Interviewer: A bulky tryptophan marks a helical site on our target, a DUF86 domain-containing protein from a Deltaproteobacteria bacterium. The binder is an antibody Fv, numbered sequentially along each chain.

Target: MLIIREDQMEVLGNYMLNKFENALVTHLNLYFPEKCEAMGESGVREMIRHGIAQAKSYGIVIEYQVSRYINLMFMLGKDFDTDSALPWASEILLNSSFEGTFAKIETLCRAADTHSK

Starting binder: VH: DVQLQESGPSLVKPSQTLSLTCSVTGDSITKYQWSWIRKFPGNRLEYMGFVLYNGKTNYNPSLKSRISITRDTSKNQYYLDLNSVTTEDTATYYCANSTLKYWGQGTLVTVSA VL: DIVLTQSPATLSVTPGNSVSLSCRASQSVDLFLHWYQQKSHESPRLLIKYANQRVSGIPSRFSGSGSGTDFTLSINSVETEDFGMYFCQQGFGSTWTFGGGTKLEIK

A model of the two together, with the target as the first chain:
Amino acid sequence: MLIIREDQMEVLGNYMLNKFENALVTHLNLYFPEKCEAMGESGVREMIRHGIAQAKSYGIVIEYQVSRYINLMFMLGKDFDTDSALPWASEILLNSSFEGTFAKIETLCRAADTHSK
Amino acid sequence: DVQLQESGPSLVKPSQTLSLTCSVTGDSITKYQWSWIRKFPGNRLEYMGFVLYNGKTNYNPSLKSRISITRDTSKNQYYLDLNSVTTEDTATYYCANSTLKYWGQGTLVTVSA
Amino acid sequence: DIVLTQSPATLSVTPGNSVSLSCRASQSVDLFLHWYQQKSHESPRLLIKYANQRVSGIPSRFSGSGSGTDFTLSINSVETEDFGMYFCQQGFGSTWTFGGGTKLEIK
């Protein structure tokens, strides 16, 4: 039970992506209401789709981790992953020495929390 | 295994441009972040900057507009140009990957009349 | 810039004894502090990443601790190949910086 397989995500992904995207729109409007109002629902969905694609390029495909990645986009900017003012973001995302994507995402979120203080 | 090697002149005159090449083998420079670091006499290390897989750069503000880091993906090389050098730019120059785990051997560049 | 202050500047130790090297940051870098060893005529070698994570291939006598502003590199039972320079580096600020180094030498 239990292992989320990439090919199952892609095959079920259109159905599950719709459900995931809808849940994220609700979540993002709750936590980032001003940004979501400014960009509109279609803008929010474009951000979500960009985030899904960009996270996948770093090997981040588990829904919880992808949602964490997208939260960072709303906290730090759409292209935080390559922002020269945030050099820790690209270092963490490109670091092949992490034992899986969970540790990578947790490290990334920790940096973002420290940056915001 | 990723390997990096610096090449370029060992002596540069003041006011000239210091130009170095880092040759990367064992992986493509289009995948990662690639750095330049230097070590001054007296063992002080300075992070100079990097170029990303997408060509974006980050430069140490202390080097202002004197520094340029570029790349040639067809040769799997990236480059350092440091303009208007003085004797204070005498250092051992290193290229390194994004996590600073893989370093070149370093090349000493002396700035002298 | 985030200034990293390493102490002591020089540490003399008899092989077999244990030592601790200090790195203090001028502002919080949380866990984004890394440790390097550099021997004469060699490139720096990454020992510890993210304050306390030993890099694969680094002997278990090396360990790191701390978070925020105060960090320590510990070497249990120093061996003769351990002598050289040790640097801390912060990877959090918009400009990455190194400490001034600690020279570990034979007593």

Designer: All the structures and binding effects here come from computation, not measurement.

Interviewer: Is heavy-chain p.Tyr32Gly with light-chain p.Thr95Pro a gain or a loss?

Designer: A predicted gain, so this mutant becomes the parent sequence. Heavy-chain position 32 only grazes target Leu94 either way, and light-chain position 95 makes no lasting contact. Light-chain Ser94 now meets target Pro87, while heavy-chain Phe50 leaves it. The loops may settle differently, but the contacts offer no clear explanation.

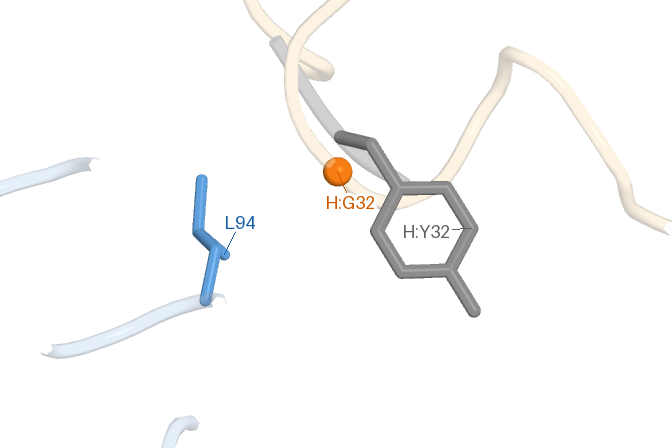
Heavy-chain p.Tyr32Gly beside target Leu94, with the old side chain gray, the new orange and the target blue. Throughout, dashed lines are the polar contacts of just the one model drawn; the discussion ignores those that don't recur across predictions.

Interviewer: Before I order heavy-chain p.Leu52Trp with p.Asn54Gln, does it hurt binding?

Designer: Yes, predicted binding suffers badly. In CDR-H2, Leu52 rests against target Thr82 and Ser90, while Asn54 skims Thr82. Tryptophan may be too bulky here, but the mutant has no reliable pose to inspect.

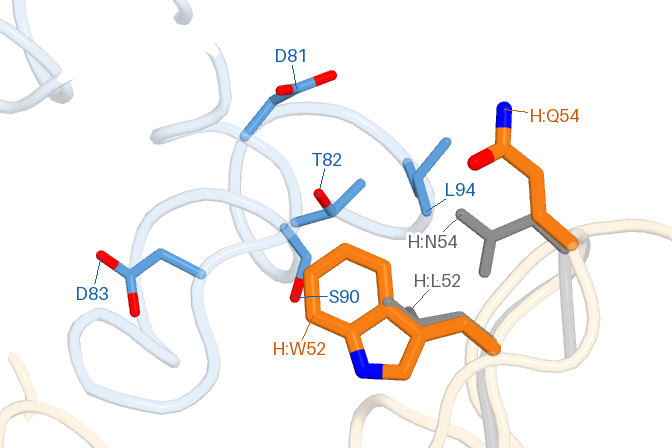
Heavy-chain p.Leu52Trp and p.Asn54Gln near target Thr82 and Ser90.

Interviewer: Does heavy-chain p.Leu52His with p.Tyr53Ile strengthen, weaken or preserve binding?

Designer: Weakens it greatly, by this estimate, and placement becomes uncertain. Heavy-chain Tyr53 hydrogen-bonds to target Tyr58 and lies against Leu94. Isoleucine cannot make that bond, and histidine brings polarity to the neighbouring leucine's packing spot. Either could matter.

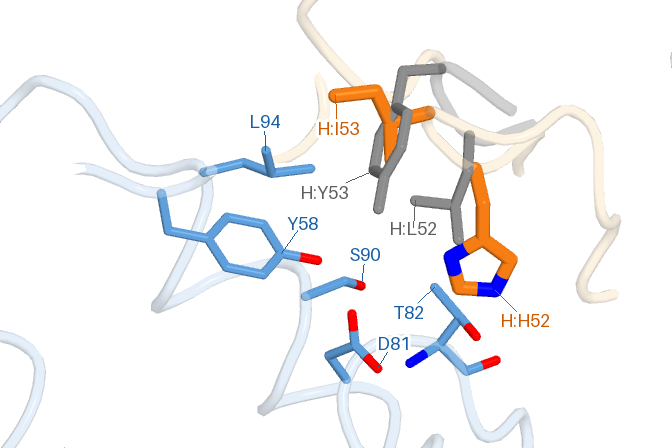
Heavy-chain p.Leu52His and p.Tyr53Ile near target Tyr58, Thr82 and Leu94.

Interviewer: How do you judge heavy-chain p.Thr99Phe with light-chain p.Tyr50Asp?

Designer: A large predicted loss, without a dependable pose. Light-chain Tyr50 hydrogen-bonds to target Glu91 and Asn95 and touches Phe98. Aspartate removes the ring and could repel Glu91. Phenylalanine may also crowd target Asn95, where heavy-chain Thr99 sits.

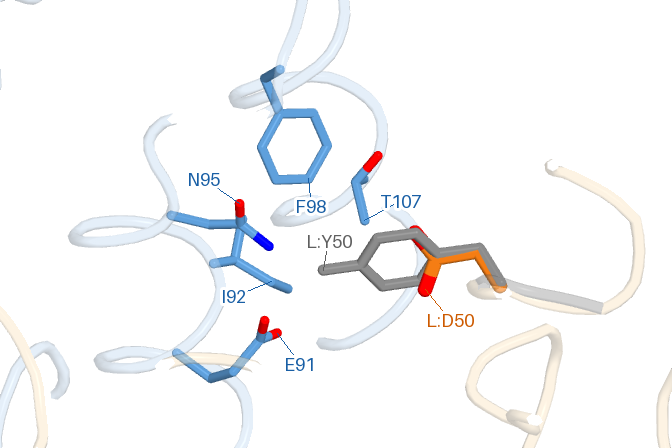
Light-chain p.Tyr50Asp, overlaid on the earlier pose, near target Glu91, Asn95 and Phe98.

Interviewer: Would heavy-chain p.Tyr53Thr with light-chain p.Tyr50Trp hurt?

Designer: Yes, severely in the prediction, and no convincing arrangement emerges. Both hydrogen-bonding tyrosines go. Threonine is probably too short to reach target Tyr58, and tryptophan has no hydroxyl to offer target Glu91 and Asn95.

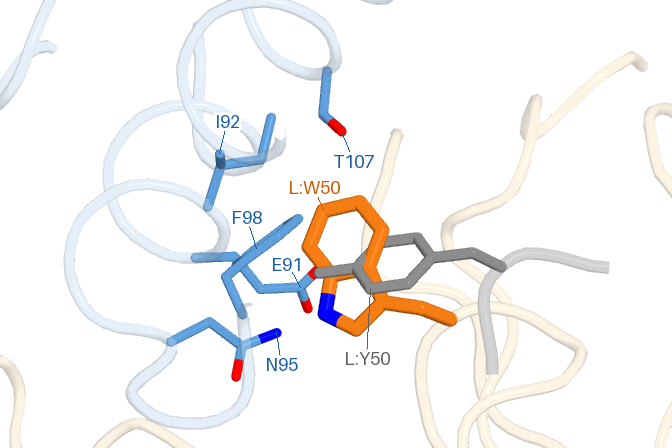
Light-chain p.Tyr50Trp near target Glu91, Asn95 and Phe98.

Interviewer: Your estimate for heavy-chain p.Thr99Val with light-chain p.Asp30Lys and p.Phe32Ile?

Designer: Stronger predicted binding, and all three enter the parent sequence. Valine, threonine's nonpolar counterpart, touches target Glu91 as well as Asn95. Light-chain position 30 trades a salt bridge with target Arg110 for one with Asp113. Isoleucine keeps target Ala111 but exchanges Ile92 and Thr107 for Trp88. Light-chain Tyr50 gains contact with target Ile92, and light-chain His34 bonds to target Glu91. Closer packing may help, though no substitution earns individual credit.

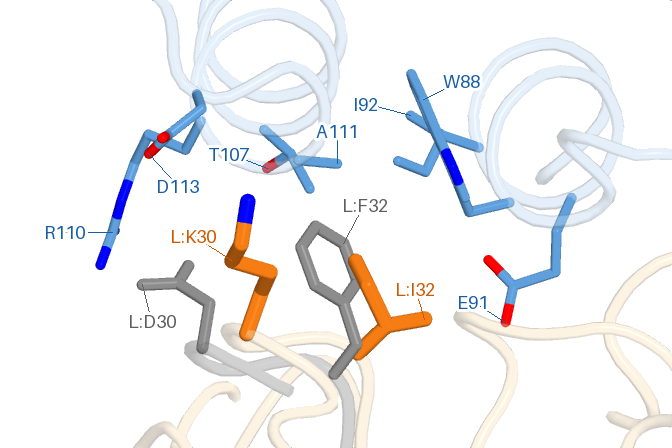
Light-chain p.Phe32Ile and p.Asp30Lys near target Trp88, Arg110, Ala111 and Asp113.

Interviewer: Gain or loss for light-chain p.Ile32Val with p.Tyr50Met?

Designer: Seemingly a heavy loss, as modelled. The shorter valine keeps target Trp88 but misses Ala111. Methionine retains target Ile92 and Thr107 but gives up Phe98 and both hydrogen bonds, suggesting that hydrophobicity alone is insufficient.

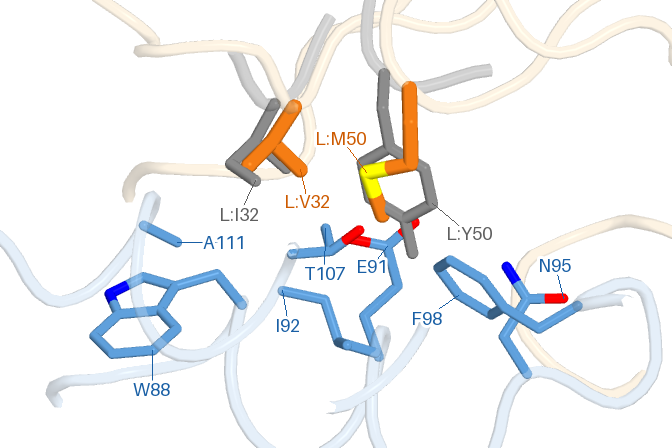
Light-chain p.Tyr50Met and p.Ile32Val near target Trp88, Glu91, Asn95 and Ala111.

Interviewer: Before ordering light-chain p.Leu31Pro with p.Tyr50Phe, should I expect harm?

Designer: Yes, predicted binding drops. Phenylalanine keeps the ring against target Ile92, Phe98 and Thr107 but cannot bond to Glu91 or Asn95. That points to the hydroxyl, although proline also loses target Ala111, retaining only Arg110.

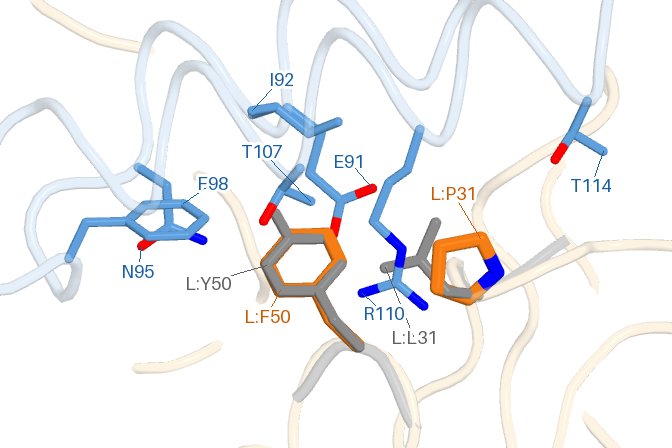
Light-chain p.Tyr50Phe and p.Leu31Pro near target Glu91, Asn95, Phe98 and Arg110.

Interviewer: What does heavy-chain p.Ser98Gly with light-chain p.Tyr50Trp do to binding?

Designer: Weakens it sharply, by this estimate. Glycine loses serine's faint touch on target Leu94. Tryptophan covers target Ile92, Phe98 and Thr107 without tyrosine's hydrogen bonds, and light-chain Ile32 slips off target Ala111. The larger ring may disturb its neighbours.

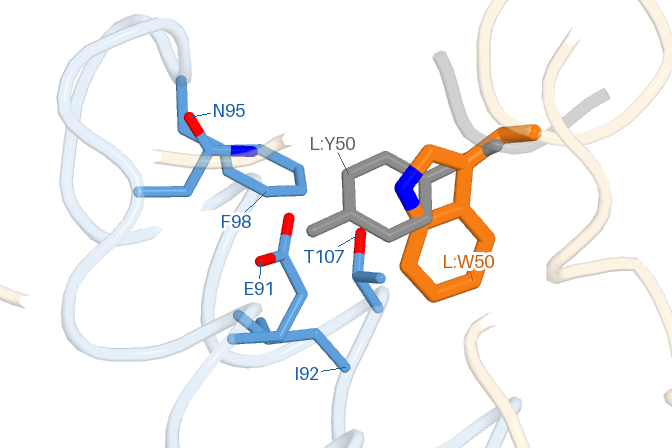
Light-chain p.Tyr50Trp near target Ile92, Asn95, Phe98 and Thr107.

Interviewer: Is light-chain p.Gly91Ser with p.Phe92Ile a gain or a loss?

Designer: Seemingly neither; a predicted wash, so the parent sequence stays. In CDR-L3, serine adds a hydrogen bond to target Glu91, but light-chain His34 loses its own, perhaps cancelling the benefit. Isoleucine, like phenylalanine, leans on target Trp88.

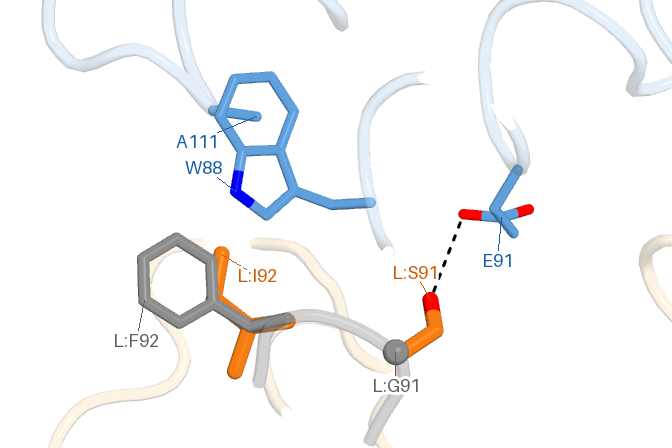
Light-chain p.Gly91Ser and p.Phe92Ile near target Trp88 and Glu91.

Interviewer: Does light-chain p.Ile32Met with p.Ser94Asp hurt?

Designer: Yes, computed binding falls steeply. Methionine adds target Ile92 to its contacts, and aspartate still meets target Pro87. However, heavy-chain Val99 and light-chain His34 both lose their hold on target Glu91. Extra negative charge may also suit this acid-rich site poorly.

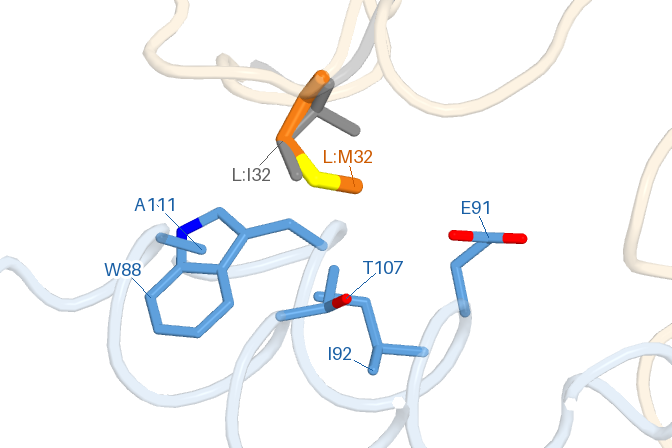
Light-chain p.Ile32Met near target Trp88, Ile92 and Ala111.

Interviewer: Your best estimate for heavy-chain p.Tyr53Asp with light-chain p.Phe92Gly?

Designer: Much weaker predicted binding, with no trustworthy pose. The tyrosine bonds to target Gln54 and Tyr58 and covers Leu94, a span aspartate probably cannot match. Glycine leaves no side chain against target Trp88.

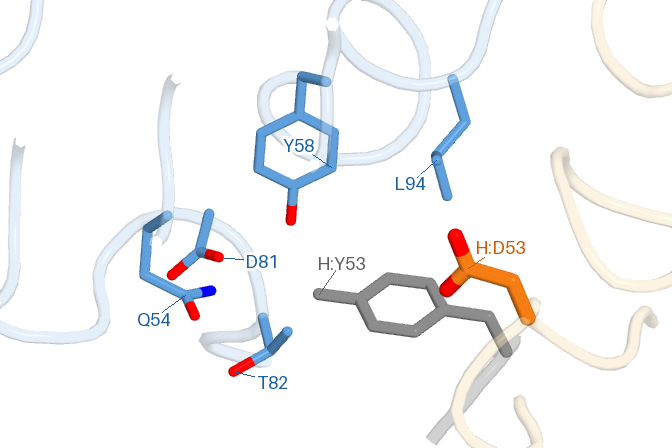
Heavy-chain p.Tyr53Asp near target Gln54, Tyr58 and Leu94.

Interviewer: Does heavy-chain p.Asn54Glu with light-chain p.Lys49Ala count as gain or loss?

Designer: Neither, as modelled, and the parent sequence stands. Glutamate, like asparagine, only brushes target Thr82. Alanine removes the framework lysine's hydrogen bonds to target Ser97, so these look dispensable, though heavy-chain Lys56 may compensate with a new bond to target Thr82.

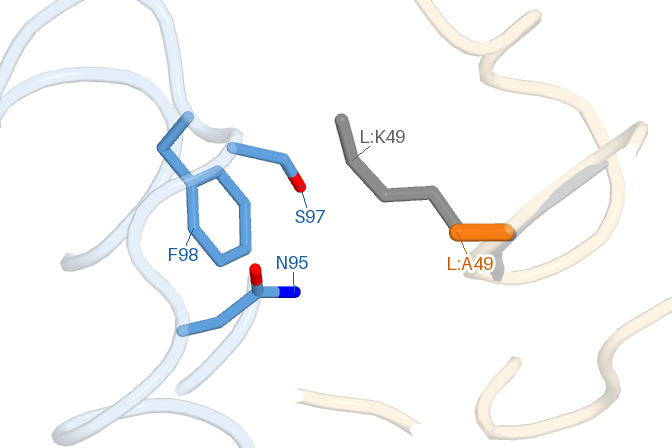
Light-chain p.Lys49Ala near target Asn95, Ser97 and Phe98.

Interviewer: Before I order heavy-chain p.Ser98Thr with light-chain p.Trp96Ile, does it hurt?

Designer: No, it is predicted to help, and both join the parent sequence. Where serine only skims target Leu94, threonine packs against Glu91 and Asn95, plausibly through its added methyl. Isoleucine keeps target Pro87 but releases Glu91. Light-chain Tyr50 also loses its bond to target Glu91, so that bond appears optional.

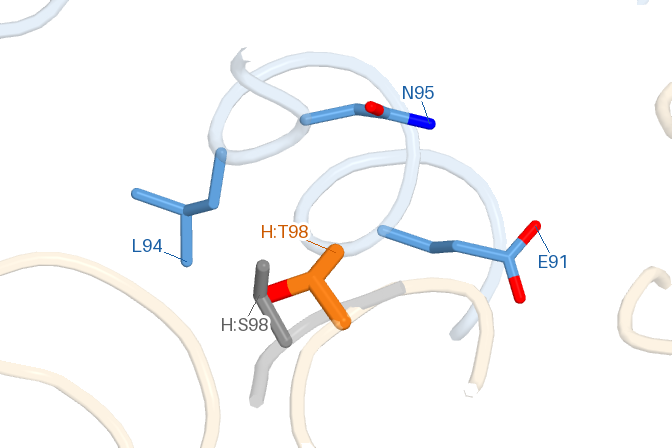
Heavy-chain p.Ser98Thr near target Glu91, Leu94 and Asn95.

Interviewer: Does heavy-chain p.Gln33His with light-chain p.His34Ser strengthen, weaken or preserve binding?

Designer: Weakens it drastically, by this estimate, leaving the pose unresolved. Heavy-chain Gln33 hydrogen-bonds to target Ser90, and light-chain His34 to target Glu91. The replacements are polar too, but may lack the necessary geometry or reach.

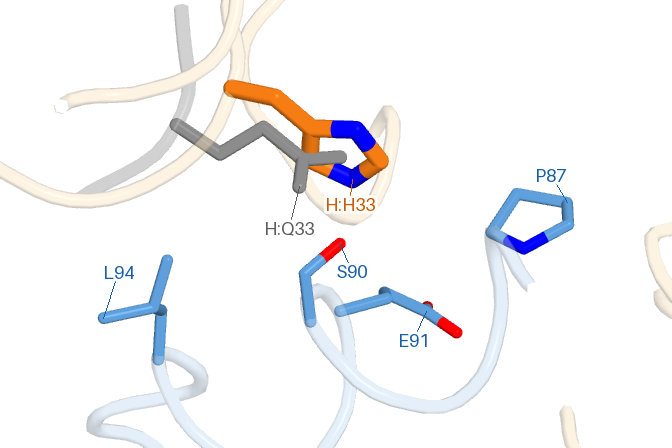
Heavy-chain p.Gln33His near target Ser90 and Glu91.

Interviewer: Gain or loss for heavy-chain p.Gly32Ala with light-chain p.Lys49Glu?

Designer: A predicted gain, and both are kept. Alanine still only grazes target Leu94, though it might steady CDR-H1. Light-chain position 49 switches its hydrogen bond from target Ser97 to Asn95, whose amide can donate to a carboxylate. Either substitution could be responsible.

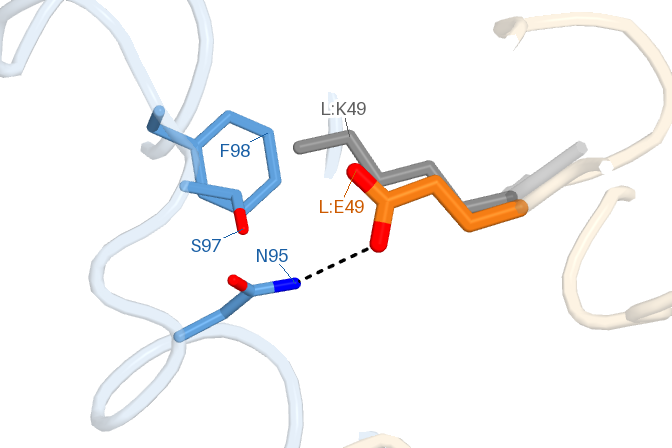
Light-chain p.Lys49Glu near target Asn95, Ser97 and Phe98.

Interviewer: Which design comes out best?

Designer: This latest mutant, predicted to bind far better than the start, with a confidently modelled interface. It carries heavy-chain Ala32, Thr98 and Val99, and light-chain Lys30, Ile32, Glu49, Pro95 and Ile96.

Final binder: VH: DVQLQESGPSLVKPSQTLSLTCSVTGDSITKAQWSWIRKFPGNRLEYMGFVLYNGKTNYNPSLKSRISITRDTSKNQYYLDLNSVTTEDTATYYCANTVLKYWGQGTLVTVSA VL: DIVLTQSPATLSVTPGNSVSLSCRASQSVKLILHWYQQKSHESPRLLIEYANQRVSGIPSRFSGSGSGTDFTLSINSVETEDFGMYFCQQGFGSPITFGGGTKLEIK

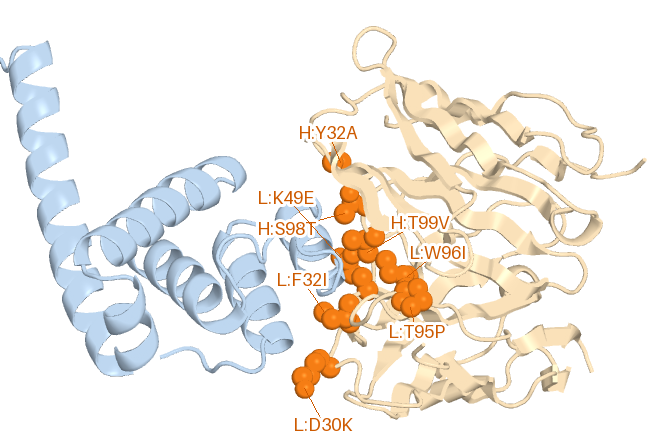
The final complex, target pale blue and binder pale orange, with side chains differing from the start as orange spheres.

Interviewer: What does this target want from a binder?

Designer: The predictions favor two tyrosines that combine packing with hydrogen bonding: light-chain Tyr50 against target Ile92, Phe98 and Thr107, bonding to Asn95, and heavy-chain Tyr53 against target Leu94, bonding to Tyr58. They favor compact, branched heavy-chain residues at 98 and 99 beside target Glu91, and hydrophobic light-chain residues at 32 and 92 on target Trp88 and at 96 on Pro87. Heavy-chain Gln33, light-chain His34 and light-chain Glu49 supply polar partners for target Ser90, Glu91 and Asn95, respectively.

They disfavor replacing either tyrosine, putting tryptophan or histidine in place of heavy-chain Leu52, or changing light-chain Ile32 to valine or methionine. Since substitutions always come in combination, each individual preference remains an inference.